User: How can a nanobody cover a site where oily side chains lie right beside charged ones? The target is an HD/PDEase domain-containing protein from a Gracilibacteria bacterium.

Target sequence: MTPIVKKAQEYALGIIQENCSHYPFHNVQHTTNVFHRTQKLAHEENLSPEDTEDLQIAALFHDTGFAKQYPKNEYIGARIAKNWLKKQNYPEDRIEKIENMIMATVLFATPNNLLEEIIQDADLDNLGRHDNFQSSKNLLKELRTIAKIDISDKKFFTFVYELLSVYQFHTFSGIKERRAKKLAYLEQITDYLISHDYEVPEIREEMQLRTIV

Starting nanobody: QVQLQESGGGLVQAGDSLRLSCAASGRLGGIYAIGWFRQAPGKEREFVAGIERILGETHYADFVKGRFTISRDNVKNTVYLQMNSLKPEDTAVYYCAATQSPFGIGKAEVYDYWGQGTQVTVSS

In silico complex, binder last:
């Protein structure tokens, strides 16, 4: 971990700890998990030291926007990262790469390069972990209690079904380590919708193709 | 960049129908939903209807239930608002907007891209 990444960790996690520690999903542990996952994926994808540094900074800042607002938090997080990196005299072209990686964490965004693919896999790693259903319930609780969104169980778990159906892990390690559990989770969510007499949506191939950027 | 262009506004009589169109162009891959908002003089912009891009689920404000229908044409990347049984209180500038957020699509603050608006005037 380079000195600038250590400074970024202290600064970004400080923002999240002060403002989001009580969030059921987007808390310090989530950002820490994404940061650690990006480190592992960066190593396994043989990233340069420069690209690894930029990716680590993007991971640390990607949720800092939640400290200011829930909607459009990714845009705010990218701005927080940009302003802080300017104060560190970070190169402008690398600041832009970091902003783009943060924006790639918008759900259903199409990544434009390997760095954006890695941060998406790291951010959505929870879908392929053993506690994925509990993580989804934590997100539902957060939407209701923090974001104050009046969302039904049906609408929320239909969204989870949609995300599981459309998202495909990009990296070799994401596929190898997480895909099987993500597919099992999709089956579990499908069964959940059926058991509650909810419609199971049809996801067509042309709909997936139209999510590109 | 996402560009949104509204069309179909105009002057109509109470009880008439009108169909608004929103043509979307540019980099649409991150867009979760397209919605219609309206703003009457001296009032705040309010949600009218929205449609999700992937699953096509529709959302309506309570005040338009049963009178307005939102639909889409994925080939033309166009979203429509069919407005039936128009009333003078429906008079407003109607805006098309697009959001990248899967949550809170009835709230203007989640929308990233906005059209220029089209005037709808309903006379009694």
């Amino acid at each position: 971990m380079t000195p600038i990444v250590k400074k970024a960790q202290e600064y970004a996690l400080g923002i999240i700890q002060e403002n989001c520690s009580h969030y059921p999903f987007h808390n310090v542990q989530h950002t820490t998990n994404v940061f650690h996952r990006t480190q592992k994926l960066a190593h396994e994808e043989n990233l340069s030291p420069e690209d690894t540094e930029d990716l680590q900074i993007a991971a640390l800042f990607h949720d800092t926007g939640f400290a200011k607002q829930y909607p459009k938090n990714e845009y705010i997080g990218a701005r927080i990262a940009k302003n802080w990196l300017k104060k560190q005299n970070y190169p402008e072209d690398r600041i832009e790469k970091i902003e783009n990686m943060i924006m790639a964490t918008v759900l259903f965004a199409t990544p434009n390069n390997l760095l954006e693919e890695i941060i998406q896999d790291a951010d959505l790693d929870n879908l392929g972990r053993h506690d994925n259903f509990q993580s989804s319930k934590n997100l539902l609780k957060e939407l209701r209690t923090i974001a104050k969104i009046d969302i039904s169980d049906k609408k929320f778990f239909t969204f989870v079904y949609e995300l599981l159906s459309v998202y495909q892990f990009h990296t070799f390690s994401g596929i190898k380590e997480r895909r099987a559990k993500k597919l099992a989770y999709l089956e579990q969510i499908t069964d959940y919708l059926i058991s509650h007499d909810y419609e199971v949506p049809e996801i067509r191939e042309e709909m997936q193709l139209r999510t590109i950027v | 960049q996402v560009q949104l262009q509204e069309s179909g506004g105009g002057l109509v009589q109470a009880g008439d129908s009108l169909r608004l169109s929103c043509a979307a162009s540019g980099r649409l891959g991150g867009i979760y939903a397209i919605g219609w908002f309206r703003q009457a003089p001296g009032k705040e912009r309010e949600f009218v209807a929205g449609i999700e891009r992937i699953l096509g689920e529709t959302h309506y404000a309570d005040f338009v239930k049963g009178r307005f229908t939102i639909s889409r044409d994925n080939v033309k990347n166009t979203v429509y608002l069919q407005m039936n049984s128009l009333k003078p209180e429906d008079t407003a500038v109607y805006y098309c907007a697009a959001t990248q957020s899967p949550f809170g699509i009835g709230k203007a603050e989640v929308y990233d891209y906005w059209g220029q608006g089209t005037q709808v005037t309903v006379s009694s």

Advisor: It has to bury the nonpolar surface without stranding the charges. At the start, binder CDR3 residues P102 and F103 cover target L107, L143, I149, I151 and F159. Binder Y32 and I54 meet target F108 and E162, while binder E52 and E57 pair with target K155. Numbering is sequential along each chain, not an antibody scheme. All structures here, and all verdicts on binding, come from computation rather than measurement.

User: What does L55M+Y111L do?

Advisor: Predicted affinity falls, and the substitutions are dropped. In CDR2, binder L55 rests against target E162, P201 and I203, and in CDR3 the backbone of Y111 hydrogen-bonds to target K72. The variant cannot be placed reliably, so its contacts offer no explanation.

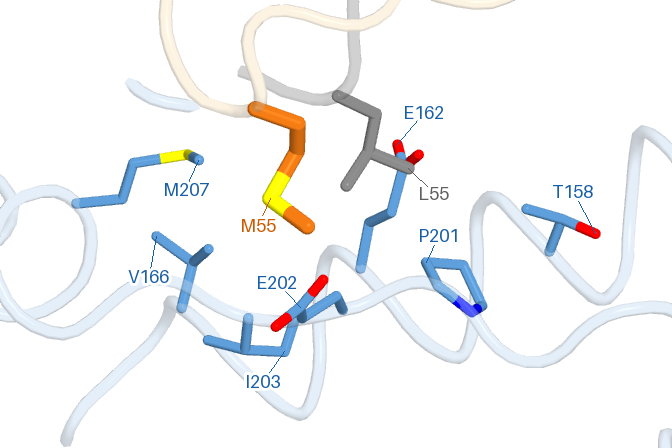
L55M near target E162, P201 and I203, with the old side chain gray, the new one orange and target residues blue. Throughout, dashed lines are the polar contacts of just the one model drawn; the discussion ignores those that don't recur across predictions.

User: And L55Y+E109Y?

Advisor: Predicted affinity holds about steady, so the starting design stays. The binder shifts, bringing Y55 against target K154 and K155, with hydrogen bonds to T158 and the E199 backbone. In CDR3, Y109 leans on target P71 and K72, which glutamate only grazes. Binder R53 gains a salt bridge to target E162, but Y32 loses both E162 and F108. Gains and losses may cancel.

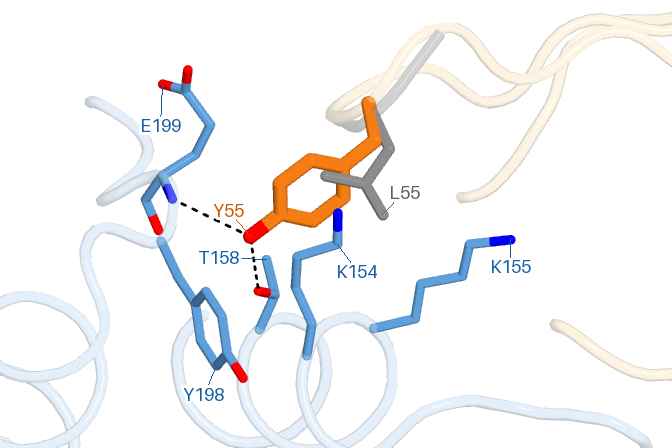
L55Y near target K154, K155, T158 and E199, with the old binder laid onto the new pose.

User: What about I54V+P102M?

Advisor: The pair lowers predicted affinity and is discarded. Binder I54, in CDR2, touches target F108, E162 and V166, while P102 sits against L107 and F159. Valine offers less surface, and methionine lacks proline's backbone constraint. Either could matter, but no dependable binding geometry emerges.

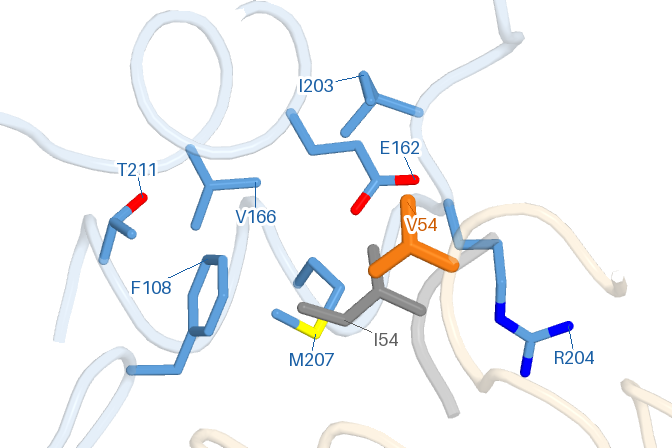
I54V near target F108, E162 and V166.

User: How does Q100Y+S101W fare?

Advisor: Predicted affinity rises sharply, making this the best design so far. In CDR3, Y100 keeps glutamine's contact with target V106. Binder S101 has no lasting partner, whereas W101 reaches target Y70, P71, L143 and I149. Burying a broad indole among these largely nonpolar residues plausibly helps, though this step cannot separate the substitutions. Binder G30 also gains a backbone hydrogen bond with target F108, and D112 bonds to target Y75.

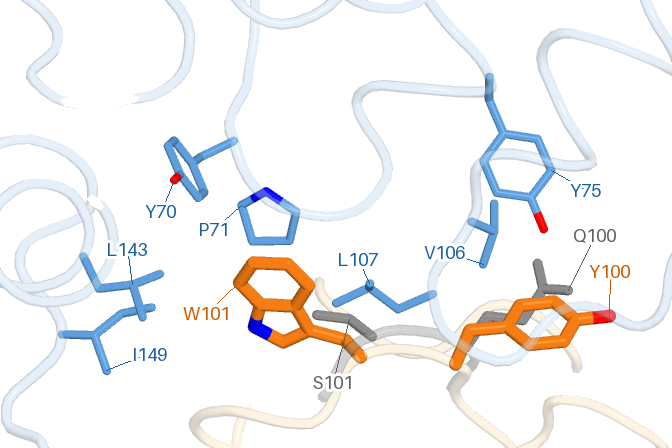
Q100Y+S101W among target Y70, P71, V106, L143 and I149.

User: On that background, what does I54F+V110Y do?

Advisor: It raises predicted affinity, and both substitutions carry forward. Here binder I54 contacts target F108, E162 and M207, while F54 contacts F108, E162, V166 and I203. A flat ring may fill this mostly hydrophobic patch better. In CDR3, Y110 meets target P71 as valine does, and aromatic rings often stack well on proline. Credit belongs to the pair, which gains even though binder L55 loses target E162 and W101 loses P71.

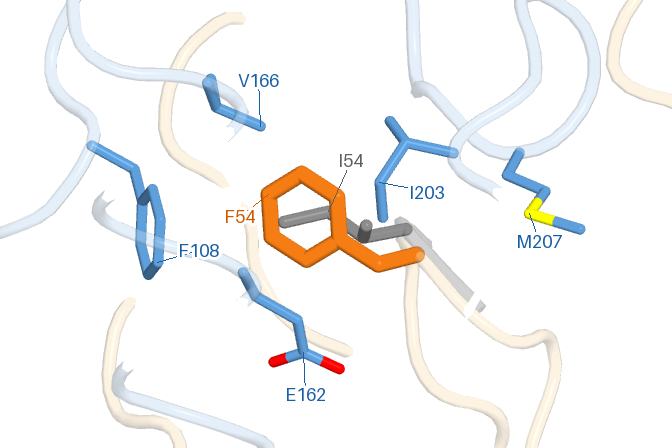
I54F among target F108, E162, V166, I203 and M207.

User: What happens with E52W alone?

Advisor: Predicted affinity falls steeply, so E52 stays. This CDR2 glutamate forms a salt bridge with target K155. Tryptophan still touches that lysine but cannot balance its charge. The lost pairing is the likely cost, perhaps compounded by the indole's bulk.

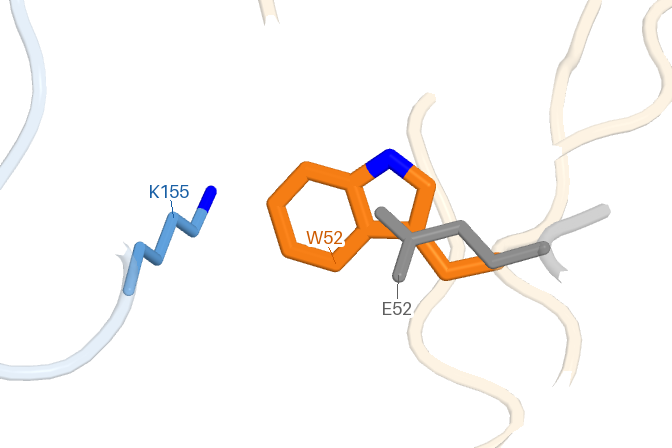
E52W beside target K155.

User: And R53L+Y110V?

Advisor: Predicted affinity falls, and neither is kept. In CDR2, R53 brushes target M207 and Q208, and leucine brushes only M207. Binder V110 still meets target P71. The L55 and W101 contacts with target E162 and P71 return, and binder E109 gains a backbone hydrogen bond to K72, but F54 loses target I203. The result is compatible with tyrosine helping at 110, although R53L prevents a clean test.

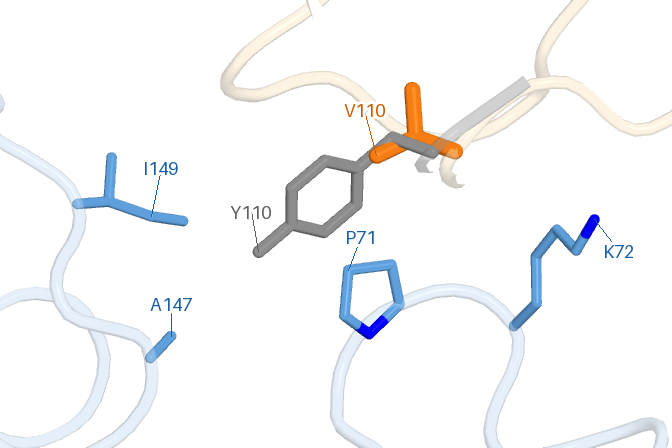
Y110V near target P71 and K72.

User: What comes of F54D+P102K?

Advisor: A large fall in predicted affinity rules the pair out. No trustworthy arrangement is found, so any reason is conjecture. Aspartate would replace the binder's ring with a negative charge near target E162, and lysine would put a positive one against target L107 and F159.

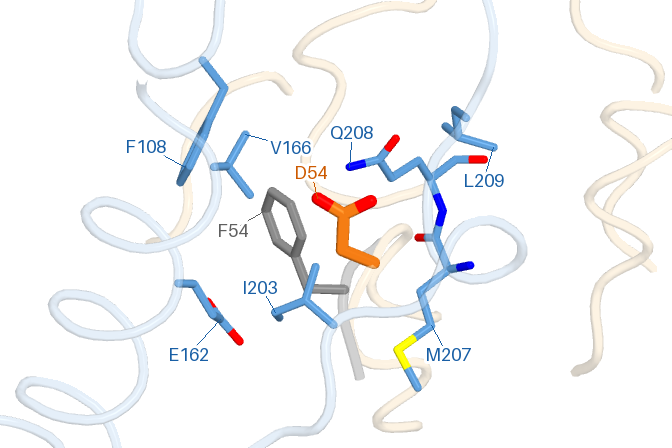
F54D near target F108, E162, V166 and I203, with the variant laid onto the earlier design's pose.

User: What about the uncharged F54N, by itself?

Advisor: Predicted affinity drops a long way, and F54 stays. Asparagine hydrogen-bonds to target E162 but gives up the ring's contacts with F108, V166 and I203. The binder moves: E57 gains a salt bridge with target K155, while Y32 loses F108 and its bond to E162, and R27 loses its bond to N112. This lone substitution suggests that nonpolar bulk at 54 helps seat the surrounding loops.

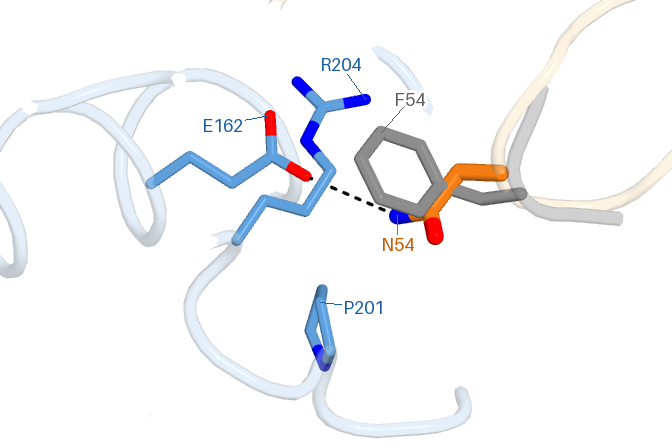
F54N near target E162, P201 and R204, with the old binder laid onto the new pose.

User: How does F54W+L55M compare?

Advisor: It falls below the best design so far in predicted affinity and is set aside. Binder W54 keeps target V166 and reaches Q208, but leaves F108, E162 and I203. M55 touches target P201 just as leucine does. The indole may fit the patch poorly, though L55M also appears in an earlier unfavorable pair and could contribute.

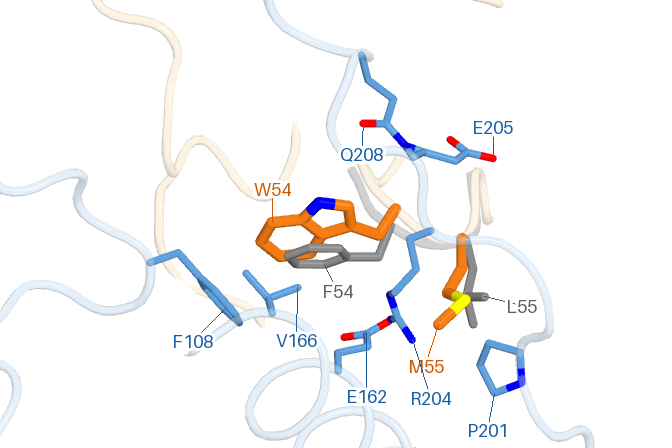
F54W+L55M near target F108, V166, P201 and Q208.

User: What is the effect of R27L+E52I?

Advisor: Predicted affinity falls, so both are dropped. In CDR1, R27 hydrogen-bonds to target N112, whereas leucine only skims T211. Binder I52 gives up the K155 salt bridge and hardly reaches target E162. The binder settles differently, with new contacts to target M207 and R204, but F54 loses I203, W101 loses L143, and Y111 loses its bond to K72. As with E52W, removing the charge may be costly, although R27L clouds the comparison.

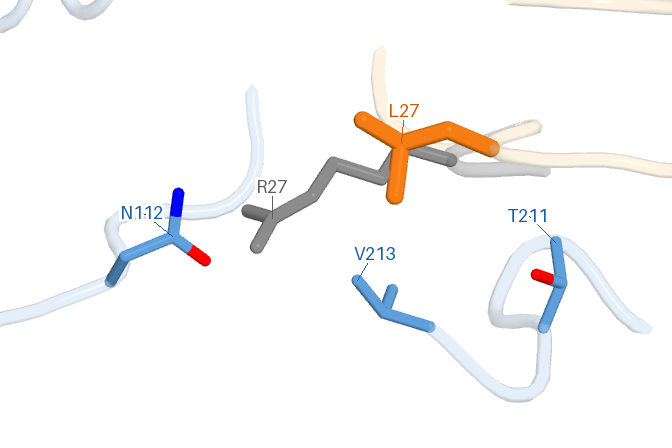
R27L near target N112 and T211.

User: And Y32L+Y100R?

Advisor: Together they lower predicted affinity and are not retained. In CDR1, Y32 touches target F108 and hydrogen-bonds to E162. Leucine keeps F108 but has no hydroxyl to offer the acid. Binder R100 still meets target V106, now bringing a charge near a nonpolar residue. Either change could account for the decline.

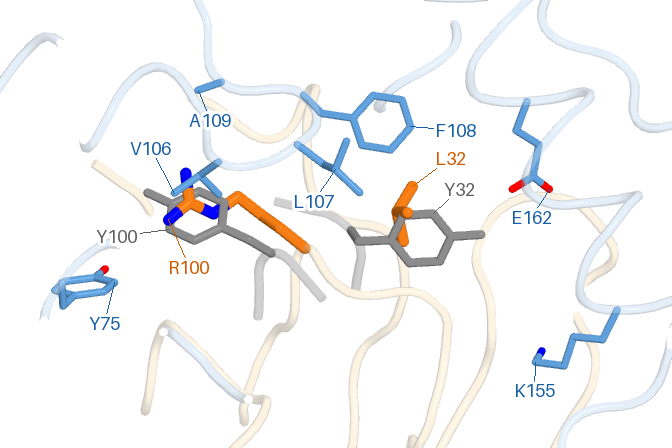
Y32L+Y100R near target V106, F108 and E162.

User: What does F54Y+P102Y give?

Advisor: Predicted affinity plunges, leaving the best design so far unchanged. The variant has no credible placement. A hydroxyl at binder 54 might be awkward near target V166 and I203, or a large ring at 102 might crowd L107 and F159. Each P102 replacement so far accompanies a change at 54, so their effects remain entangled.

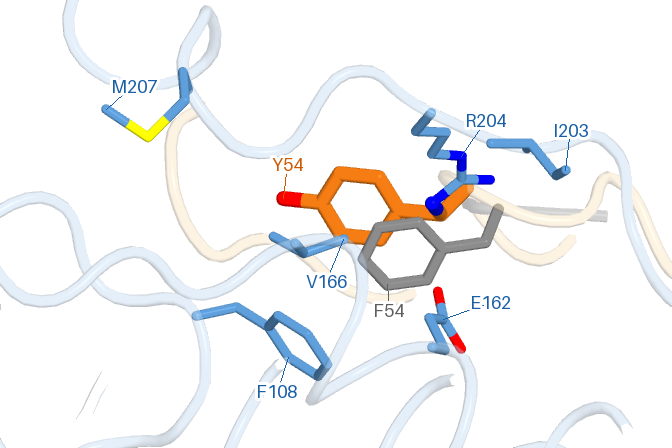
F54Y near target F108, E162, V166 and I203.

User: How about L28T?

Advisor: Predicted affinity rises, and T28 joins the best design so far. Neither leucine nor threonine at this CDR1 position holds a steady contact with the target. Elsewhere, the backbone of binder P102 gains a hydrogen bond to target K155. An indirect effect on loop shape is possible, but the local contacts do not explain the gain.

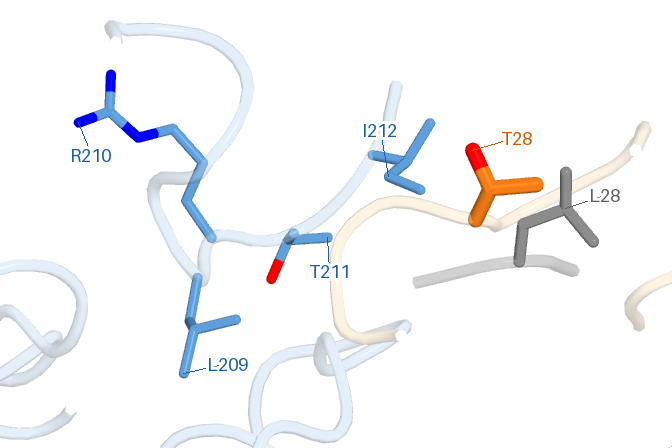
L28T near target L209, R210, T211 and I212.

User: What follows from L55I+G56R?

Advisor: Predicted affinity falls, and the pair is rejected. Binder I55 keeps target P201, trades E199 for E162, and bonds through its backbone to R204. Unlike glycine, binder R56 engages the target, forming a salt bridge and a backbone hydrogen bond with E202. However, R56 lies near the like charge of target R204, as does binder E52 near target E162. Binder R27 and Y32 lose their bonds to N112 and K155, and F54 loses I203. These costs seem to outweigh the new bonds.

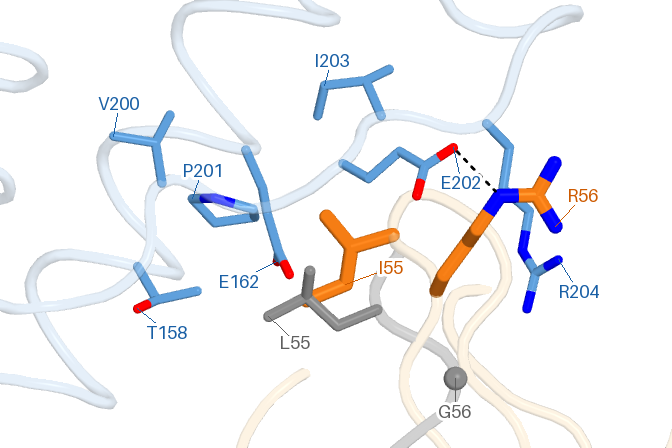
L55I+G56R near target E162, P201, E202 and R204.

User: Which design is best overall?

Advisor: The one carrying L28T+I54F+Q100Y+S101W+V110Y. Its predicted affinity is far above the starting nanobody's, and its interface is modelled with confidence.

Final sequence: QVQLQESGGGLVQAGDSLRLSCAASGRTGGIYAIGWFRQAPGKEREFVAGIERFLGETHYADFVKGRFTISRDNVKNTVYLQMNSLKPEDTAVYYCAATYWPFGIGKAEYYDYWGQGTQVTVSS

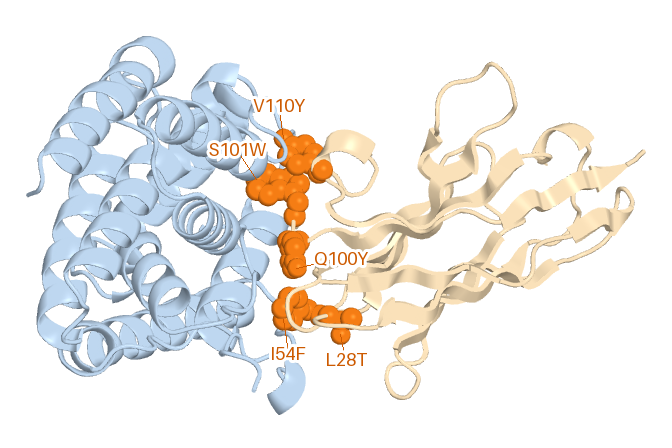
The final complex, with the target pale blue, the binder pale orange and side chains that differ from the start as orange spheres.

User: What does this target want from a binder?

Advisor: The predictions favor hydrophobic rings supported by well-placed polar partners. In CDR3, binder W101, P102 and F103 cover the surface formed by target Y70, L107, L143, I149, I151, F156 and F159. Binder Y100 lies against V106 and F108, and Y110 against P71, though the aromatic additions are only ever introduced in pairs. In CDR2, phenylalanine at 54 is the favored match for target F108, V166, I203 and M207.

Among polar contacts, the clearest preference is for an acid at binder 52 facing target K155. Paired substitutions also support keeping Y32 for target E162 and R27 for target N112. Threonine is preferred to leucine at 28, for unclear reasons.

The predictions disfavor a small polar residue at 54 and a nonpolar one at 52. More tentatively, they argue against enlarging F54, replacing P102, or adding a salt bridge that also brings like charges together.